# A nanobody against an IclR family transcriptional regulator

The binder covers an acidic helix, an adjoining loop and strand with aromatic side chains, and the start of another helix on an IclR family transcriptional regulator from Devosiaceae. All structures and binding outcomes here come from computation, and none is a measurement.

Target: MATQLNNSVSKAFDILRLLGRGRQRVSAADVVRELGMNAITAHRFLKTLEAEGALVQVSKGSFRLGYMLVDLGDRALEQDRLGQLMQPLLEEITGDLKEASMATIYQIGMVVCVARAMPQRSLSVDIRVGDRLEAYCTAHGKMWLAHVSPREREKYLSSLKFEAFTNRTITARAELEEEIELSRQRGFSYNMGEREEGITAIAVPVLTSGGRMVAGLSMFGPTSRINRDTLDSAIDRLKSAACEASVLLYGKGLAE

Starting nanobody: QVQLQESGGGLVQAGGSLRLSCAASGNISDGDFMGWYRQAPGKEREFVASINGDGTALYADSVKGRFTISRDNAKNTVYLQMNSLKPEDTAVYYCAVKLVVLSGRFEPFTYWGQGTQVTVSS

Here is the predicted structure of the unmutated complex.
């Protein structure tokens, strides 16, 4: 890398990333244990993040995420034209299909959620705006890999260390390449328990008139509620929504 | 609605060769992948090789250079030429067809054959 990164900034964000699902509070002891900092350094980072409003002390030595992050998140969402456009479409998809829906972009080998709609039904998986997902084991990722440049796809595949999240995870490169090619030809991809047991997803691409993928669009939910009829309906509904999104983003030429 | 009939399995000594074939009935398109998986006793099924109608062939690393897959589109038949066989190649070999176009409400994404036993003795 031509520019040397600032390790202190990276460490501050590492601390913030400790908070979330499964951990709503962080202490200096947590930072020492999870990130390997000495206790004095960990305390100084926590106090600095508190001073900046990124953390709030809720009891002695215990911190939660602060309101500065809510404000920055809201500003980021207001600037995210794609997420704003997609949100009403996702609400319609989830309303029609009764399962969660999501819109994504692809950044540096990761799929990033930019918008989502949650059903009124129970769902054990909670995907949030800004979440990053591995490409090889997600419906979104297989669809993105089908549409990125051959060079970018090769860069991802050649550096990929396959790990099995479930007994359904694809862990052979040639088998993944087969699924990517099928996804490209079908115009949709699927994931039946490859990342999490009991979760099924379908994804489609939002394309420009030149065929470049600019967003991923999906439905997902518990496998127990998703059968072939649900999948067929989801494919049709998602392809219709993707066409609508393309028209809204790039004009009428794709509506037909 | 695809039915698969495998043949060509059997017993062979290490270093030997076998040729598997699988004939598919039903609607098979050039985009569909036809291929082979294998499953040794007590192990998970694993990908071996596949090929589509335009000749794109994909191989597991463990079989590259030893196995060759080919396809006769007119007969909807896929062949696996297995050379330099090793005892670790011993498994039930399953023919599989993965469809590009899913046209039916109850059509599976993948059709499977019944399997054919390949045994490589040391």
């Amino acid at each position: 890398m031509a520019t040397q990164l600032n390790n202190s900034v990276s460490k501050a964000f590492d601390i913030l990333r400790l908070l979330g699902r499964g951990r709503q509070r962080v202490s200096a002891a947590d930072v020492v244990r999870e990130l390997g900092m000495n206790a004095i350094t960990a305390h100084r980072f926590l106090k600095t993040l508190e001073a900046e409003g990124a953390l709030v002390q809720v009891s002695k030595g215990s911190f939660r995420l602060g309101y500065m992050l809510v404000d920055l998140g809201d500003r980021a969402l207001e600037q995210d034209r794609l997420g704003q456009l997609m949100q009403p479409l996702l609400e319609e998809i989830t309303g029609d299909l009764k399962e969660a829906s999501m819109a994504t972009i692809y950044q540096i080998g990761m799929v990033v959620c930019v918008a989502r709609a949650m059903p009124q039904r129970s769902l054990s998986v909670d995907i949030r705006v800004g979440d990053r997902l591995e490409a090889y084991c997600t419906a979104h990722g297989k669809m993105w890999l089908a549409h990125v440049s051959p060079r970018e796809r090769e860069k991802y595949l050649s550096s990929l260390k396959f790990e099995a999240f479930t007994n359904r995870t694809i862990t052979a490169r040639a088998e993944l390449e087969e699924e990517i090619e099928l996804s490209r030809q079908r115009g949709f991809s699927y994931n039946m328990g490859e990342r999490e047991e009991g979760i099924t997803a379908i994804a489609v691409p939002v394309l420009t008139s030149g065929g470049r993928m600019v967003a991923g669009l999906s439905m997902f939910g518990p496998t127990s509620r998703i059968n072939r009829d649900t999948l067929d309906s989801a494919i049709d509904r998602l392809k219709s929504a993707a066409c609508e999104a393309s028209v809204l983003l790039y004009g009428k030429g794709l509506a037909e | 609605q695809v039915q698969l009939q495998e043949s060509g399995g059997g017993l062979v000594q290490a270093g030997g060769s076998l040729r598997l074939s699988c004939a598919a009935s039903g609607n098979i398109s050039d985009g569909d992948f036809m291929g082979w998986y294998r499953q040794a006793p007590g192990k998970e099924r694993e990908f071996v090789a596949s090929i589509n109608g335009d000749g794109t062939a994909l191989y597991a690393d463990s079989v590259k250079g030893r196995f060759t897959i080919s396809r006769d589109n007119a007969k909807n038949t896929v062949y696996l030429q297995m050379n330099s066989l090793k005892p670790e190649d011993t498994a039930v070999y399953y023919c599989a067809v993965k469809l590009v176009v899913l046209s039916g409400r109850f059509e599976p994404f993948t059709y499977w054959g019944q399997g054919t036993q390949v045994t490589v003795s040391s």

Numbering is sequential along each chain, not an antibody scheme, so residues numbered above 122 belong to the target. Initially, binder F33 (CDR1), S50 and L58 (CDR2), and K98 (CDR3) surround target E178, while the rest of CDR3 reaches R186, F188, Y190 and R228.

## L99→K and R105→S

Together, L99→K and R105→S in CDR3 raise predicted affinity. Position 99 keeps its backbone hydrogen bond to target R186. Position 105 trades a salt bridge with D229 for a hydrogen bond and packs against R228, perhaps more comfortably without its own positive charge. Both mutations carry forward.

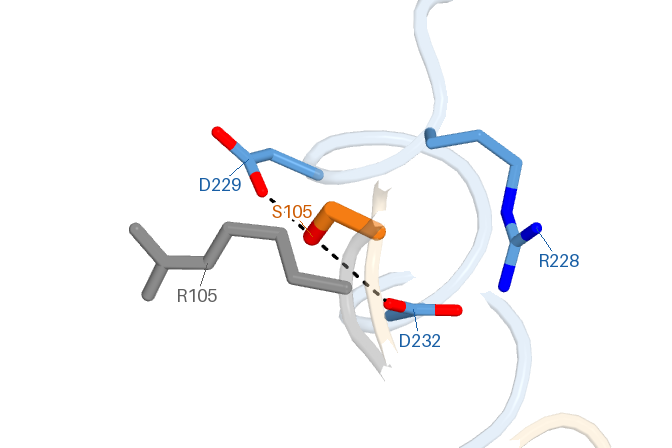
R105→S near target R228, D229 and D232, with the old side chain gray, the new one orange and target residues blue. The close-ups each come from a single predicted structure, whose polar contacts are dashed; the text goes by what most predictions agree on, which may be fewer bonds.

## G31→T, L58→F and F109→L

The predicted effect of G31→T, L58→F and F109→L is positive. The broader F58 ring adds target E181 to its packing on E177 and E178. In CDR3, L109 still rests on Y190 and gains a backbone hydrogen bond to R186. These gains may outweigh the loss of position 31's backbone bond to Q185 in CDR1, framework Y37's contacts with E175 and K98's salt bridge with E179. This mutant becomes the best design so far.

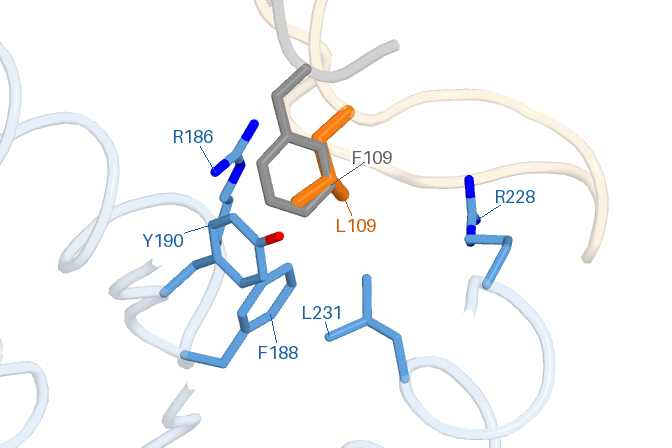
F109→L beside target R186, F188, Y190 and R228.

## Y59→E, S105→F and E107→D

Predicted affinity is much lower with Y59→E, S105→F and E107→D, and no reliable pose emerges. Y59 in CDR2 and S105 only grazed the target, while E107 bonded to R228 through its backbone. These contacts leave the cause unclear.

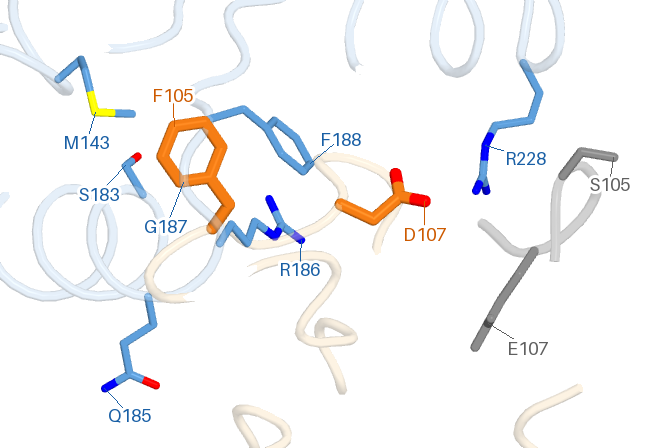
S105→F and E107→D overlaid on the earlier pose, near target R186, F188 and R228.

## K99→Q, V100→L and G104→D

The CDR3 mutations K99→Q, V100→L and G104→D have a strongly negative predicted effect. L100 adds packing on target L182 and a backbone bond to R186, but positions 99 and 104 lose their backbone bonds to R186 and R228. Replacing flexible glycine may reshape the loop.

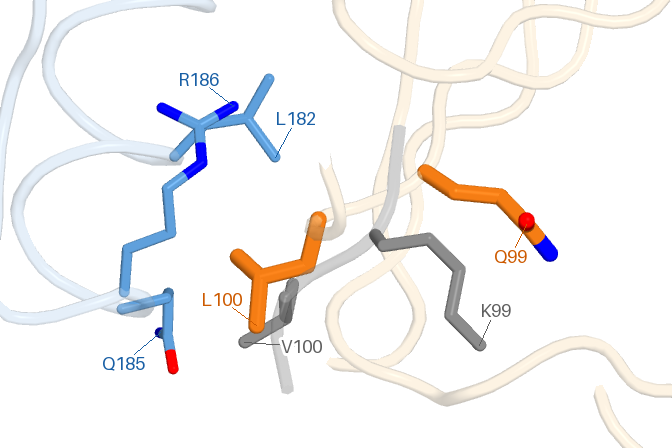
V100→L and K99→Q beside target L182, Q185 and R186.

## F33→Y, S105→A and L109→F

With F33→Y, S105→A and L109→F, predicted affinity falls sharply. Y33 keeps target E178 and L182 but loses E181 and Q185. F109 adds packing on F188 and L231 yet gives up the backbone bond to R186. A105's new backbone bond to R228 apparently cannot compensate.

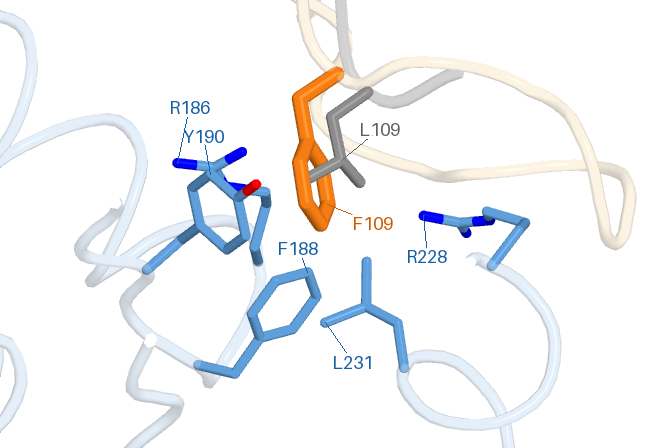
L109→F among target R186, F188, Y190 and L231.

## N52→K, K99→V and L109→M

Combining N52→K, K99→V and L109→M gives much lower predicted affinity. Previously peripheral in CDR2, position 52 gains a salt bridge with target E181 and a hydrogen bond to Q185, but nears the like-charged R184. V99 and M109 lose steady contact, including both backbone bonds to R186, which may be the greater cost.

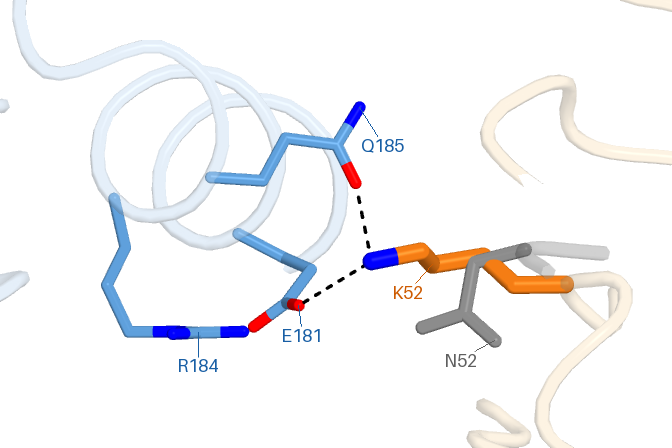
N52→K beside target E181, R184 and Q185.

## V100→G and G104→S

For V100→G with G104→S, the predicted effect is strongly negative, and the pose shifts. G100 makes a backbone bond to target R186 but has no side chain to pack on Q185 and R186 as valine did. S104 loses the backbone bond to R228.

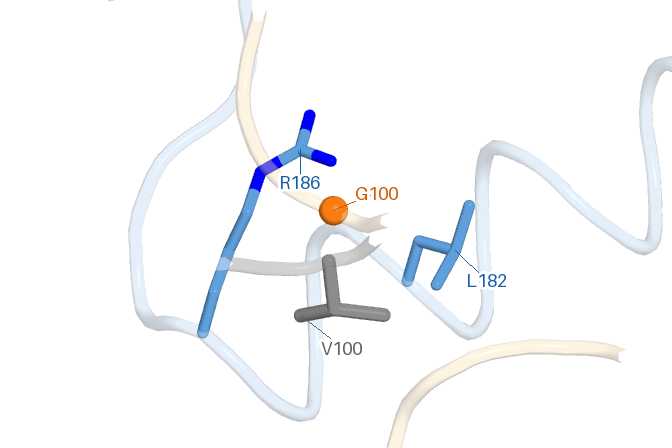
V100→G near target L182 and R186, with the old binder overlaid on the new pose.

## F33→L and E107→I

F33→L and E107→I lower predicted affinity greatly, leaving no trustworthy pose. Leucine may not replace the flat ring lying across target E178, E181, L182 and Q185, and branched isoleucine could disturb position 107's backbone bond to R228.

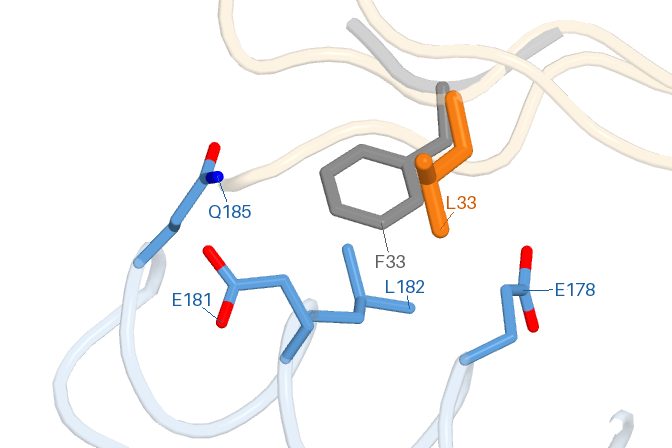
F33→L overlaid on the earlier pose, by target E178, E181, L182 and Q185.

## S50→Y and K98→N

Predicted affinity drops steeply with S50→Y and K98→N, and the binder cannot be placed with confidence. Both original residues engaged target E178, serine by a hydrogen bond and lysine by a salt bridge. Short, neutral asparagine cannot pair with that charge, though tyrosine may share the blame.

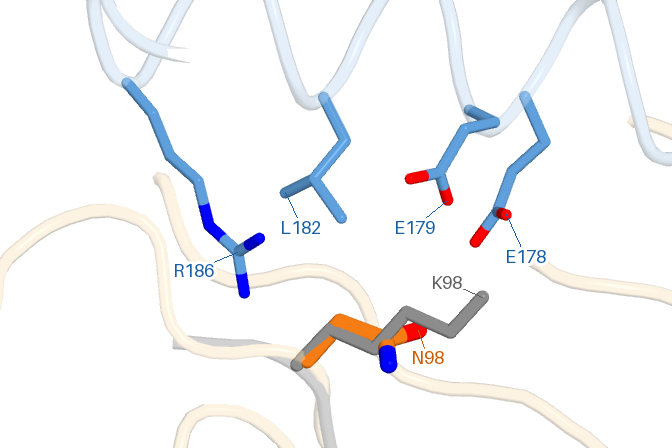
K98→N overlaid on the earlier pose, near target E178, E179 and L182.

## S50→G, F58→K and E107→Q

The mutant carrying S50→G, F58→K and E107→Q has far lower predicted affinity and no dependable pose. Glycine removes the hydroxyl available to target E178, and Q107 alters a residue bonded to R228. Lysine suits the acidic helix in charge but may miss F58's broad packing.

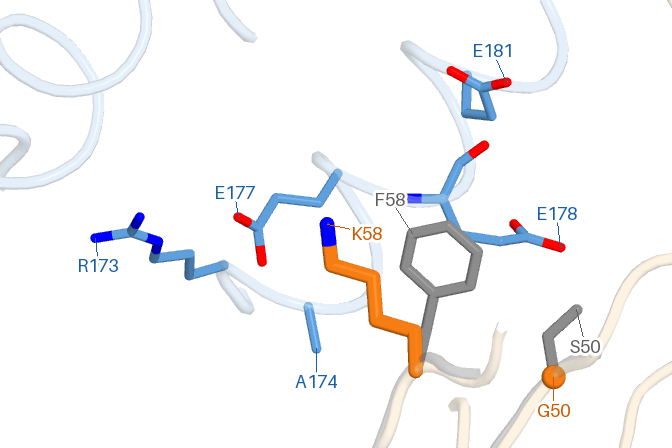
F58→K and S50→G overlaid on the earlier pose, near target E177, E178 and E181.

## F33→H, S50→F and P108→E

F33→H, S50→F and P108→E leave predicted affinity about unchanged. H33 retains most of the ring packing and hydrogen-bonds to target E178 and Q185, possibly offsetting the bond to E178 lost at position 50, where phenylalanine only packs. In CDR3, E108 turns a glancing contact with R228 into a salt bridge. The mutations are not kept.

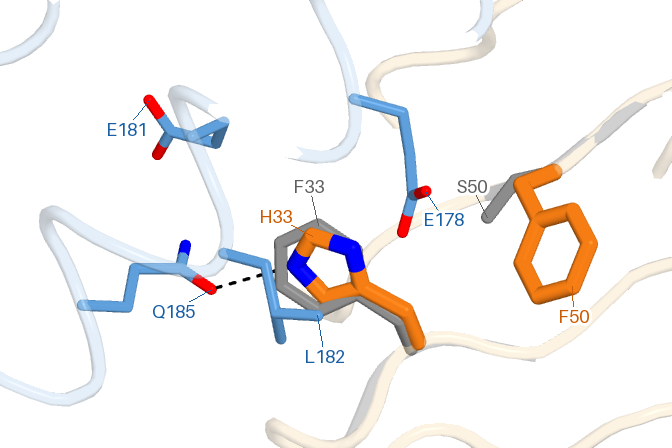
F33→H and S50→F against target E178, E181, L182 and Q185.

## F58→Y and S105→G

The predicted effect of F58→Y with S105→G is neutral. Y58 still packs on target E177 and E178, though not E181, and position 105 remains at the fringe, apparently with little to lose. The best design so far stands.

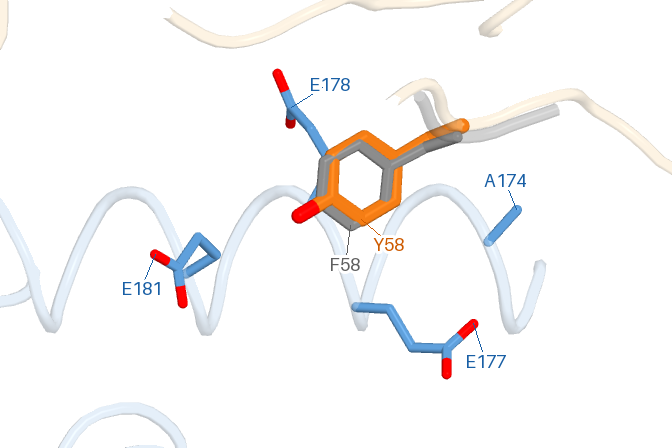
F58→Y beside target E177, E178 and E181.

## F33→I and V100→I

Introducing F33→I and V100→I sharply reduces predicted affinity and yields no credible pose. Position 33 again loses its ring on the acidic helix, while the extra carbon at 100 may fit poorly against target Q185 and R186.

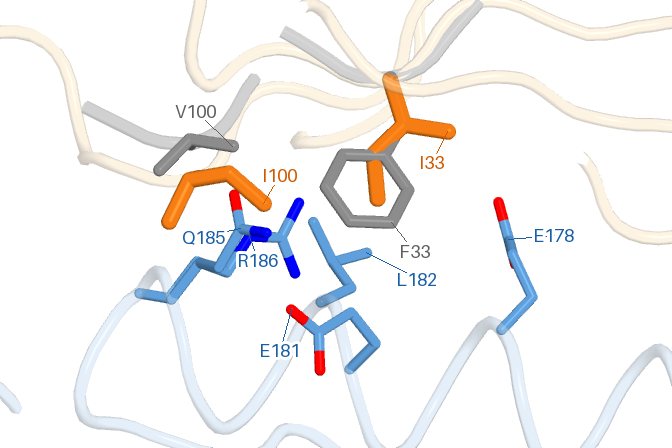
F33→I and V100→I overlaid on the earlier pose, along target E178, L182, Q185 and R186.

## K99→D, P108→E and L109→F

K99→D, P108→E and L109→F have a large negative predicted effect, with the pose unresolved. K99 and L109 both bonded to target R186 through their backbones. E108 was tolerated in another combination, so suspicion falls more on those two positions.

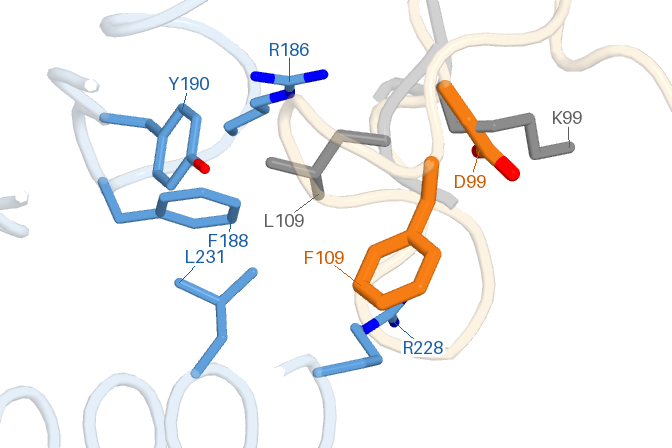
L109→F and K99→D overlaid on the earlier pose, near target R186, F188 and Y190.

## G104→A and S105→W

Predicted affinity is far lower after G104→A and S105→W. A104 loses the backbone bond to target R228, as aspartate and serine did, suggesting that this loop shape needs glycine. Tryptophan, despite its size, only brushes R228 and D232.

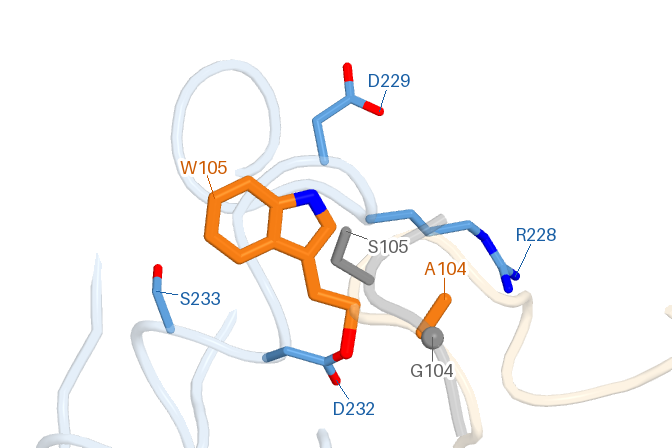
S105→W and G104→A near target R228, D229 and D232.

## S50→Y, S105→I and L109→F

With S50→Y, S105→I and L109→F, the predicted effect is strongly negative and no convincing pose is found. Serine's hydrogen bond to target E178 and leucine's backbone bond to R186 are both at stake. Bulk at 50 is an incomplete explanation, since phenylalanine was accommodated there alongside H33.

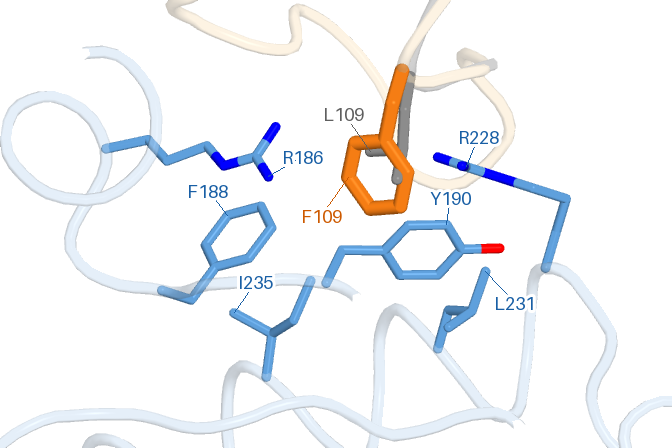
L109→F near target R186, F188, Y190 and L231.

## What the target wants

The best design overall carries G31→T, L58→F, L99→K, R105→S and F109→L. Its modelled interface is confident, and its predicted affinity is far higher than the starting nanobody's.

Final nanobody: QVQLQESGGGLVQAGGSLRLSCAASGNISDTDFMGWYRQAPGKEREFVASINGDGTAFYADSVKGRFTISRDNAKNTVYLQMNSLKPEDTAVYYCAVKKVVLSGSFEPLTYWGQGTQVTVSS

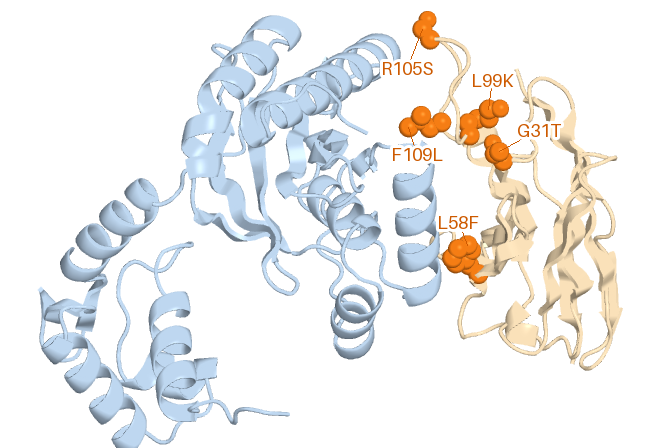
The final complex, with the target pale blue, the binder pale orange and side chains changed from the start as orange spheres.

Mutations always came in groups, so single-position preferences are inferences. On the acidic helix, the predictions favor flat rings at binder positions 33 (phenylalanine, or possibly histidine) and 58 (phenylalanine or tyrosine). Target E178 is served by K98's positive charge, a hydrogen bond from S50 or H33, and packing from framework F47.

In CDR3, they favor preserving backbone bonds from K99 and L109 to target R186, and from G104 and E107 to R228. Moderately sized hydrophobic side chains supply the packing: V100 on Q185 and R186, L102 on F188, and L109 on Y190. Position 105 suits serine or glycine.

The predictions argue against aliphatic residues or tyrosine at 33, tyrosine at 50, bulky residues at 105, phenylalanine or methionine at 109, and replacing K98, K99, V100, G104 or E107. Above all, they disfavor extra side-chain contacts that come at the expense of CDR3's backbone bonds to the two target arginines.